# A nanobody against a Streptomyces carrier domain

A tryptophan on one of the target's helices offered a binder a broad aromatic surface, along with a ring NH able to donate a hydrogen bond. The target was a carrier domain-containing protein from Streptomyces, and the binder was a nanobody of 124 residues. All structures and outcomes here were computed, so each statement about binding is a prediction from a modelled interface rather than a measurement.

Target sequence: MDTPQAAHDRDIAWRIGRQVRSLLAVPDALTDDELAWADLFDHGLTSKEALVLVAWLKDEFGVNVQPRVVWGDPYVAALTELVASGGNGR

Starting nanobody: QVQLVESGGGLVQAGDSLRVSCAGSGFELGPTPIGWFRQAPGKEREFVASIISETLIIYADSVRGRFTISRDNAESMMYLQMNSLKPEDTAVYYCAALVRIPFSRGAGGRTLYWGQGTQVTVSS

This is the structural model for those sequences.
């Protein structure tokens, strides 16, 4: 059983992973944990999807990041850490 | 200049415990998402455990309750404590890190680095 904070942070990772699956061509065989550590450029991340992710992160988590932050951190694991830390990814 | 070096692998019996270690150099461990992966002969590399943030630690279902990931930021060391080992845990274990590199992808994006691996063999 996780602590309440750990459960909250895991929910963040799962939600970001689901959004990424809806935006990109992620193989069904790739598990959520494996996806978290996959380079999203290998799965079709472009500037268009980065803009969608930025808007979605703001709407979903209240995190204001520029597209260059998503582009520089193209991993669900890295985006999760960014969200969990309060969006201080400058 | 970023390096990850695993150690501590070996041959053990089912039911034994073993701790593998990963020494990181060329980056600061504290703000860095880290993980352990493993690859058995003839299989694809699979996720084992990760520390994404100070409060977000994730385990694969197959190891939950038996393995513990940890780190010592001051010593730049990452650990995987493996208890109640099974023959199915036999694999090369790799540490991984999403290291922030200056000038990568503009303002210093992250790049995924892997260690060379350490062999863990569990006999029945």
């Amino acid at each position: 059983m996780d602590t309440p904070q750990a459960a909250h942070d895991r929910d963040i990772a799962w939600r970001i992973g689901r959004q990424v699956r809806s935006l990109l061509a992620v193989p069904d065989a790739l598990t959520d944990d494996e996806l978290a550590w996959a380079d999203l450029f290998d799965h079709g991340l472009t500037s268009k999807e980065a803009l969608v992710l930025v808007a979605w992160l703001k709407d979903e988590f209240g995190v204001n990041v520029q597209p260059r932050v998503v582009w520089g951190d193209p991993y669900v694991a890295a985006l999760t850490e960014l969200v969990a830390s309060g969006g201080n990814g400058r | 200049q970023v390096q990850l070096v695993e150690s501590g692998g070996g041959l053990v019996q089912a039911g034994d415990s073993l701790r593998v270690s990963c020494a990181g150099s060329g980056f600061e461990l504290g703000p860095t998402p880290i993980g352990w992966f493993r690859q058995a002969p003839g299989k694809e590399r699979e996720f084992v455990a990760s520390i994404i943030s100070e409060t977000l630690i994730i385990y694969a279902d197959s190891v939950r309750g038996r393995f513990t990931i940890s780190r010592d930021n001051a010593e730049s060391m990452m650990y995987l404590q493996m208890n109640s080992l099974k023959p199915e845990d036999t694999a090369v274990y790799y540490c991984a890190a999403l290291v922030r590199i200056p000038f990568s992808r503009g303002a210093g994006g992250r790049t995924l680095y892997w260690g060379q691996g350490t062999q863990v063999t569990v006999s029945s």

Residues are numbered sequentially along each chain, not by an antibody scheme. In the starting model, the target's Trp37 was surrounded by binder residues Pro33, Phe37, Phe47, Ser50, Leu98 and Leu112. The binder's CDR2 loop lay against target residues Gln5, Asp9 and Arg10, while CDR3 met the target loop from Gly72 to Tyr75. Each candidate carried one or more binder mutations and was compared with the running best from which it was made.

## CDR1, CDR2 and the target's helices

The first candidate combined L56F and Y59L in CDR2. Leu56 had packed against the target's Asp9 and Arg10, while Tyr59 only grazed its Asp33. Predicted affinity was lower, and the starting design remained the running best. The model could not place this binder with confidence. A phenyl ring may have been too bulky at position 56, but the two effects could not be separated.

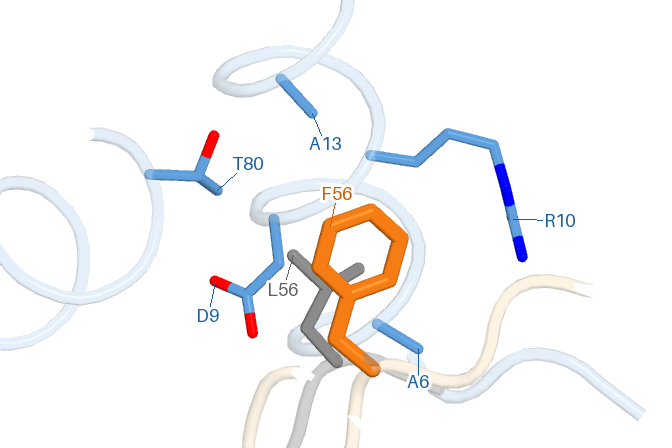
L56F beside target Asp9, Arg10 and Ala13, with the old side chain gray, the new one orange and target residues blue. Dashes in these pictures mark polar contacts in a single prediction; the text counts only contacts that most of the models share.

P31E replaced a CDR1 proline that had lightly brushed the target's Glu81. This candidate had higher predicted affinity and became the running best. Glu31 found no lasting partner, binder Pro33 lost touch with Glu81, and binder Arg100 and Arg110 now sat near the like-charged target Arg90. These contacts did not explain the gain, though removing a proline may have relaxed the loop.

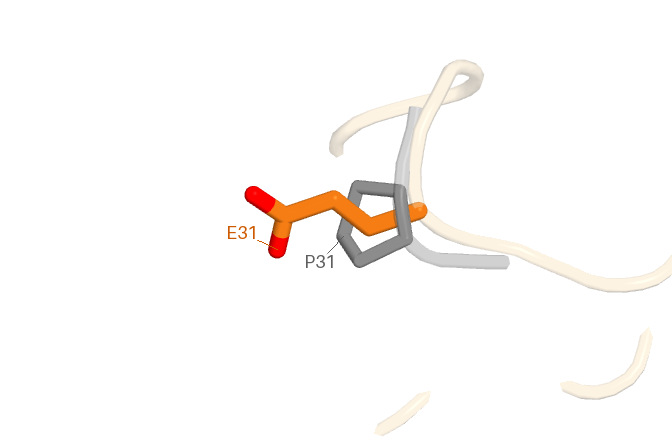
P31E, with no target residue near enough to be drawn.

Further along CDR1, I34L altered a residue in marginal contact with target Trp37. Predicted affinity was about the same, and the mutation was not kept. Leucine touched the ring just as lightly, so the branching of this side chain seemed to matter little.

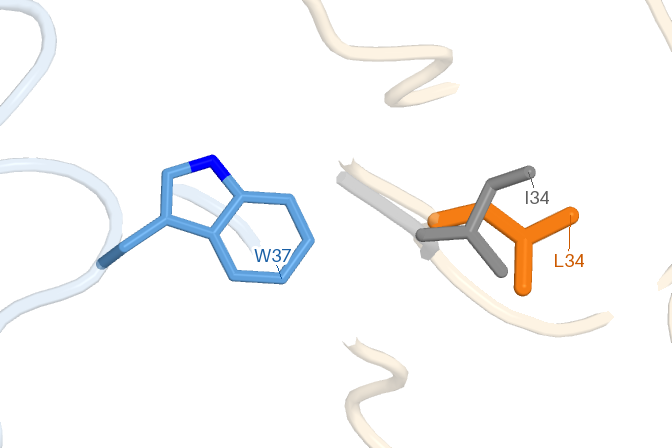
I34L beside target Trp37.

The next candidate paired P33I with T55V. Binder Pro33 had rested on target Trp37, and Thr55 had packed against target Gln5 while hydrogen bonding to Asp9. Predicted affinity rose, and both mutations were carried forward. Ile33 kept the tryptophan contact and also reached target Ala77 and Ala78, whose methyl groups suit an aliphatic partner. Val55 stayed on Gln5 but had no hydroxyl for Asp9. Wider nonpolar packing was a plausible cause, although neither mutation was tested alone.

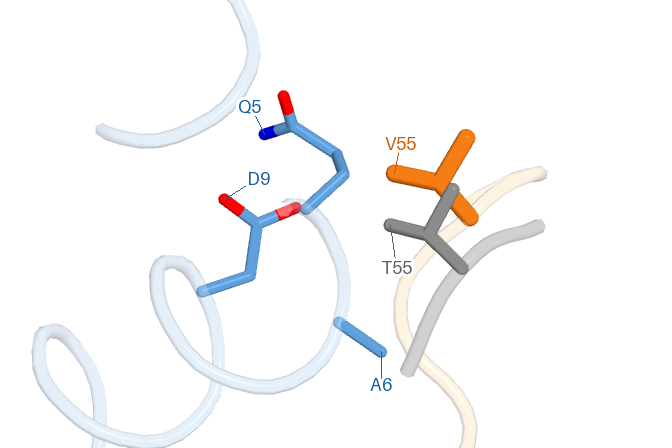
T55V beside target Gln5, Ala6 and Asp9.

## Around Trp37 and its neighbours

In CDR3, L98T was combined with G108F. Leu98 had packed on both Trp37 and Tyr75 of the target, whereas Gly108 had no consistent contact. The candidate was discarded with far lower predicted affinity. No reliable binding pose emerged. Threonine, shorter and more polar than leucine, probably suited the aromatic pair poorly, but a large ring in place of a flexible glycine could also have disturbed the loop.

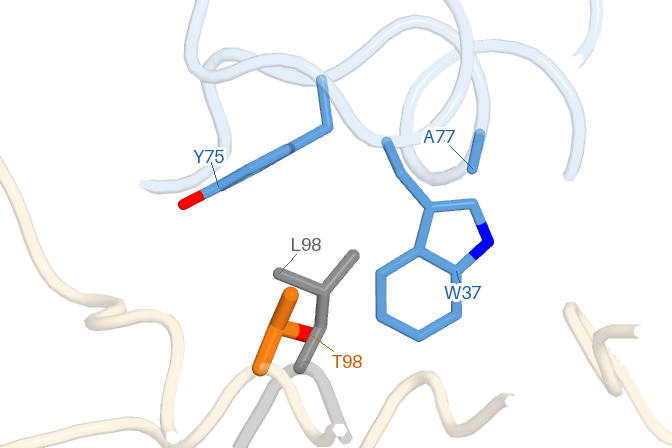
L98T beside target Trp37, Tyr75 and Ala77.

S50T and L56A changed two CDR2 residues, the serine lying against target Trp37 and the leucine against Asp9 and Arg10. Predicted affinity fell steeply, so neither was retained. Thr50 hydrogen bonded to Trp37, but binder Phe47 lost its packing on that ring. Ala56 reached only Asp9, although binder Ile58 now met Arg10 and Ile52 met Thr80. Threonine's extra methyl may have crowded the tryptophan, or alanine may have left too much of Arg10 uncovered.

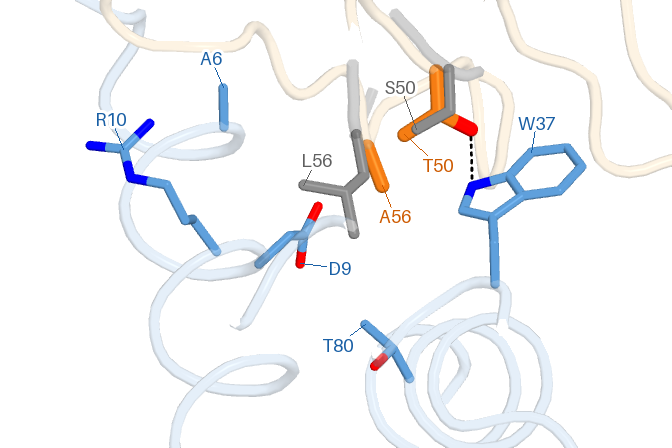
L56A and S50T with target Asp9, Arg10 and Trp37.

T32S removed a methyl group from a CDR1 residue that had no regular target partner. The running best stood, with essentially no change in predicted affinity. Serine made no steady contact either, as expected for a position outside the interface.

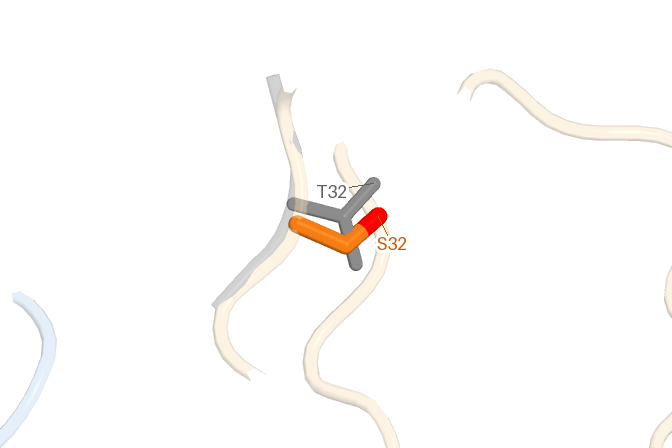
T32S, with no target residue within drawing range.

Y59R put a positive charge in place of the binder tyrosine that grazed target Asp33. Predicted affinity came out lower, and tyrosine stayed. Arg59 also barely reached Asp33 and formed no salt bridge, while binder Ile33 gained contact with target Glu81. The contacts left the loss unexplained, but a nearby opposite charge had evidently been no guarantee of pairing.

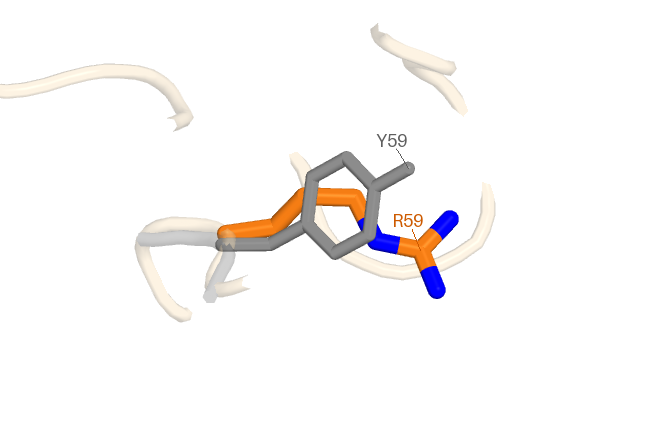
Y59R, with no target residue close enough to appear.

## CDR3 and the target's loops

R100L replaced the CDR3 arginine that formed a salt bridge with target Asp73. Lower predicted affinity ruled this candidate out. Leu100 had no stable target contact, and new packing between binder Val55 and target Ala6 apparently did not make up for the lost charge pair.

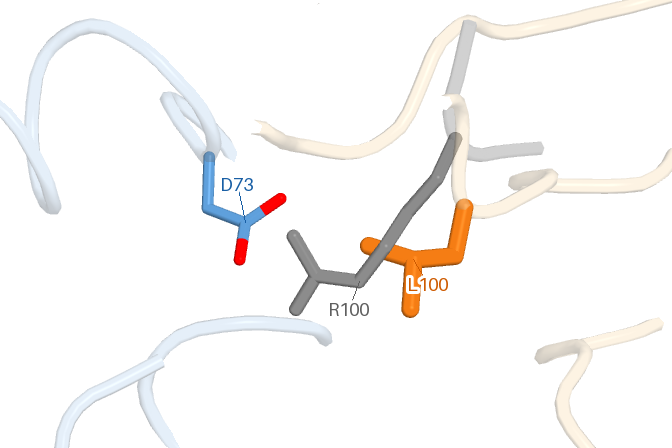
R100L beside target Asp73.

Another candidate combined R100L with F103L and G108L. Arg100 had again been paired with target Asp73, while Phe103 and Gly108 had lacked steady contacts. Predicted affinity was higher, and all three mutations entered the running best. The backbone of Leu108 hydrogen bonded to target Arg90, which Leu100 grazed, and Leu103 lightly touched Gly72. Binder Arg105 gave up its salt bridge to target Asp39 and its packing on Phe41 and Gly72. Elsewhere, binder Ile33 gained target Glu81, Ile52 gained Thr80, and Ser53 hydrogen bonded to Asp9.

Because R100L alone had been unfavorable, the gain presumably depended on one or both of its companions, perhaps through a resettling of CDR3. The salt bridge at position 100 was thus useful in one loop sequence and dispensable in another.

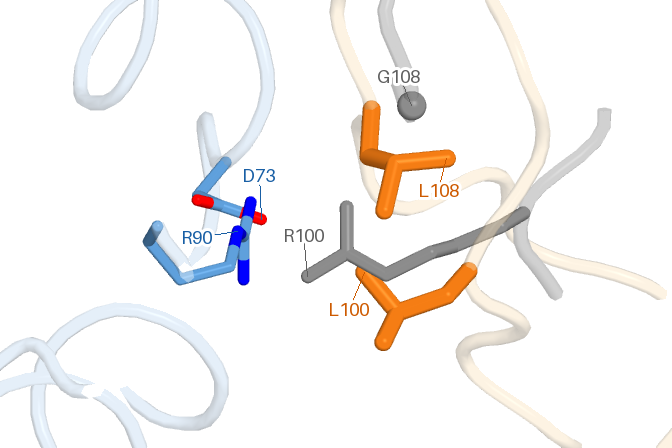
R100L and G108L with target Asp73 and Arg90.

S50T was then paired with R110P. Binder Ser50 had packed on target Trp37. Arg110 had hydrogen bonded through its backbone to target Gly72 and Asp73, packed on Ala78 and formed a salt bridge with Glu81, despite lying near Arg90. Predicted affinity was far lower, and the pair was dropped. The model gave no trustworthy pose. Proline lacks both a backbone NH and a charge, so it probably dismantled this network. However, S50T had now appeared in two large losses and could have shared the blame.

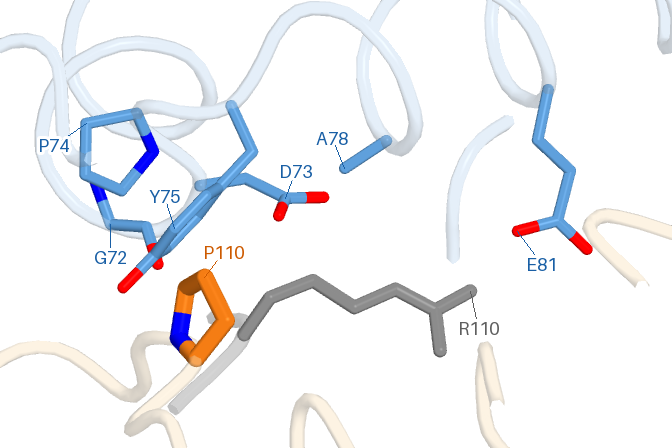
R110P beside target Gly72, Asp73, Ala78 and Glu81.

## The Arg10 patch and the aromatic pair

In CDR2, I58N changed an isoleucine that only skimmed target Arg10 and Asp33. With higher predicted affinity, this candidate took over as the running best. Asn58 hydrogen bonded to Arg10. An amide oxygen can accept a hydrogen bond from arginine, so the mutation probably turned a loose nonpolar contact into a specific polar one.

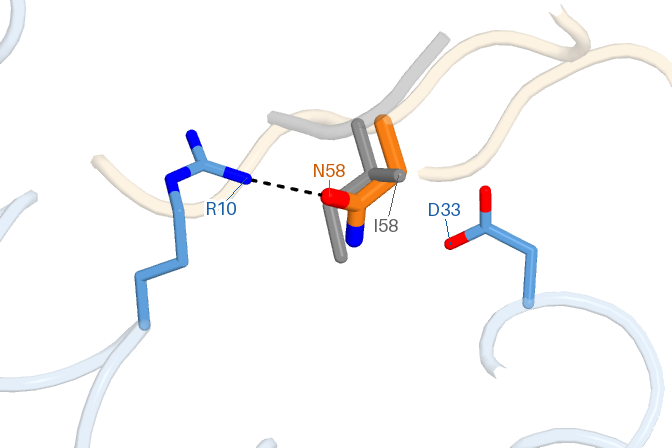
I58N beside target Arg10 and Asp33.

L98V shortened the binder leucine that lay against target Trp37 and Tyr75. Predicted affinity dropped sharply, and leucine was kept. The pose was again uncertain, but this time a single mutation was responsible. Valine and the earlier threonine are both shorter than leucine and branch next to the backbone. This suggested that the aromatic pair needed leucine's reach and shape as well as its hydrophobicity.

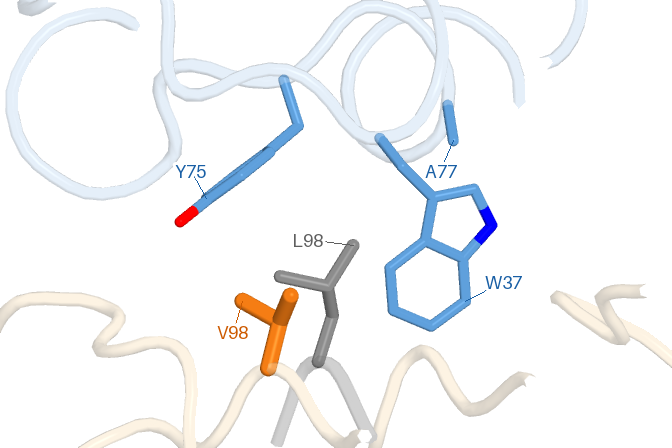
L98V beside target Trp37, Tyr75 and Ala77.

N58Y came together with L100P. Binder Asn58 had hydrogen bonded to target Arg10, and Leu100 had just touched Arg90. The result was much lower predicted affinity, leaving the running best unchanged. Tyr58 packed on target Arg10 and Ala13 and hydrogen bonded to the backbone of Asp9, while Pro100 made no steady contact. Binder Arg110 gained a salt bridge with target Asp73, but Val55 lost Gln5 and Ala6, Leu56 lost Arg10, and binder Arg64 came near the like-charged Arg10. The tyrosine may have displaced its CDR2 neighbours, or the proline may have distorted CDR3.

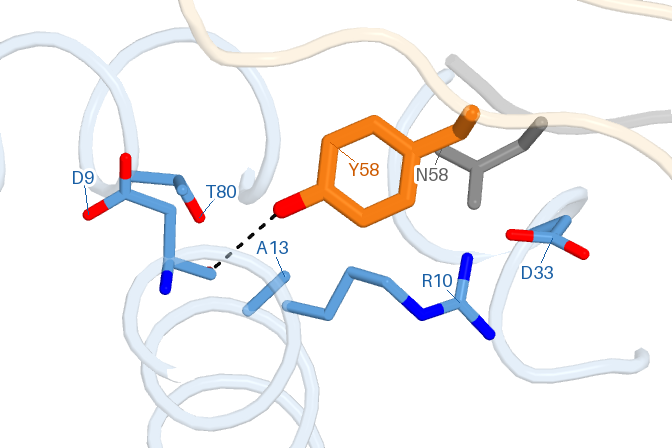
N58Y beside target Asp9, Arg10 and Ala13.

S50D introduced a carboxylate where the binder's serine had packed on target Trp37. Predicted affinity was higher, and the mutation was adopted. Asp50 kept the packing and added a hydrogen bond to Trp37, presumably at its ring NH. Binder Ala107 also gained contact with target Arg68, and Arg110 packed on Asp73. Since threonine had made a hydrogen bond here too, the bond alone was an incomplete explanation. Aspartate may have offered a stronger acceptor without a crowding methyl group.

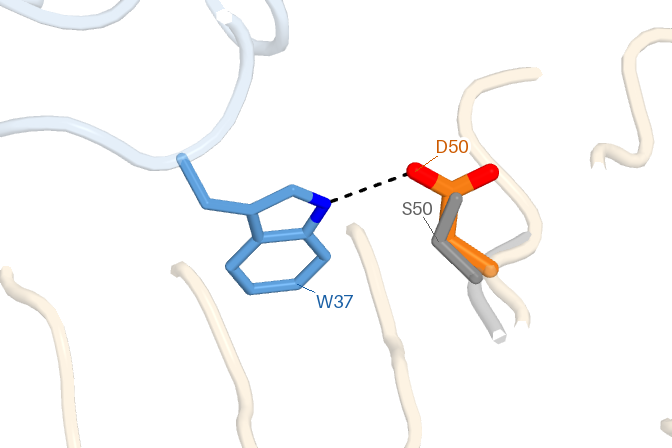
S50D beside target Trp37.

Y59H exchanged the binder tyrosine at the edge of target Asp33 for a smaller aromatic residue. Predicted affinity hardly moved, and tyrosine was retained. His59 grazed Asp33 in the same way, though binder Ala107 lost target Arg68. Set against the leucine and arginine candidates, this hinted that a ring suited position 59, perhaps by supporting the binder's own structure.

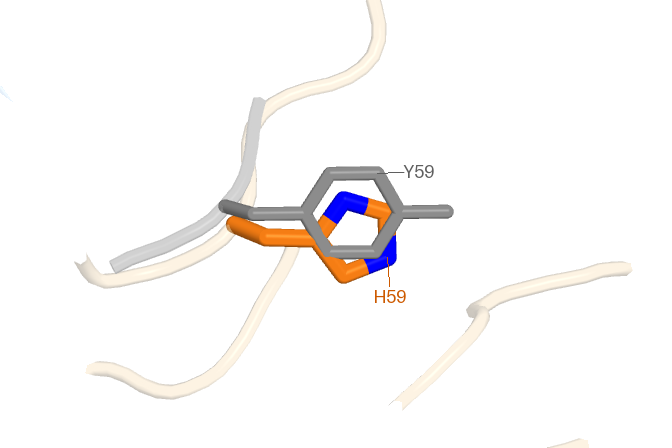
Y59H, with no target residue near enough to be shown.

L112I altered the other CDR3 leucine packed against target Trp37 and Tyr75. The candidate roughly matched the running best in predicted affinity and did not replace it. Ile112 kept both contacts, suggesting that this position could accept a different branching pattern at the same size.

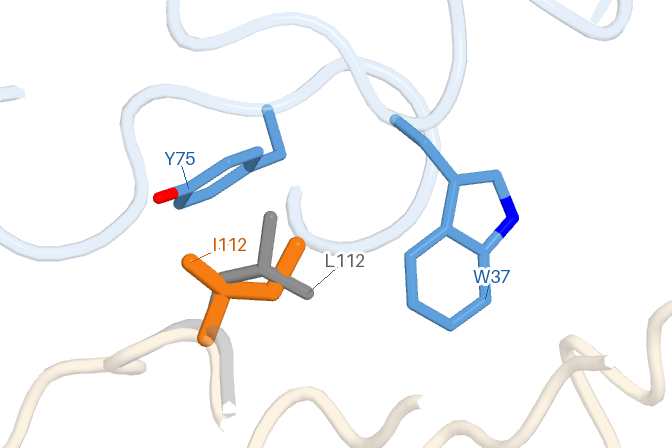
L112I beside target Trp37 and Tyr75.

## The complete interface

The best design overall was the S50D candidate, which carried P31E, P33I, S50D, T55V, I58N, R100L, F103L and G108L. Its predicted affinity was far higher than that of the starting nanobody, and its interface was modelled with confidence.

Final nanobody: QVQLVESGGGLVQAGDSLRVSCAGSGFELGETIIGWFRQAPGKEREFVADIISEVLINYADSVRGRFTISRDNAESMMYLQMNSLKPEDTAVYYCAALVLIPLSRGALGRTLYWGQGTQVTVSS

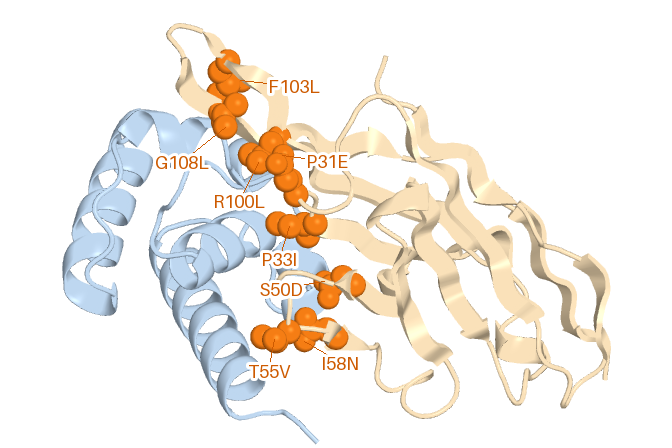
The final complex, with the target pale blue, the binder pale orange and side chains that differ from the start as orange spheres.

The predictions favored a mostly nonpolar enclosure for target Trp37, built from binder Ile33, Phe37, Phe47, Ala96, Leu98 and Leu112, with Asp50 as a hydrogen bond acceptor. Position 98 needed leucine's reach to Trp37 and Tyr75, whereas position 112 also accepted isoleucine.

Along the target's first helix, they favored Val55 and Leu56 for packing, Ser53 for a hydrogen bond to Asp9, and Asn58 and the Ile57 backbone for hydrogen bonds to Arg10. At target Gly72, Asp73 and Glu81, they favored keeping binder Arg110, with its backbone hydrogen bonds and positive charge.

The clearest things to avoid were a shorter, branched side chain at binder position 98, arginine at 59, and removing Arg100 without other changes in CDR3. Threonine at 50, phenylalanine or alanine at 56, tyrosine at 58, and proline at 100 or 110 also accompanied lower predicted affinity, but only in paired mutations, so their individual costs remained uncertain.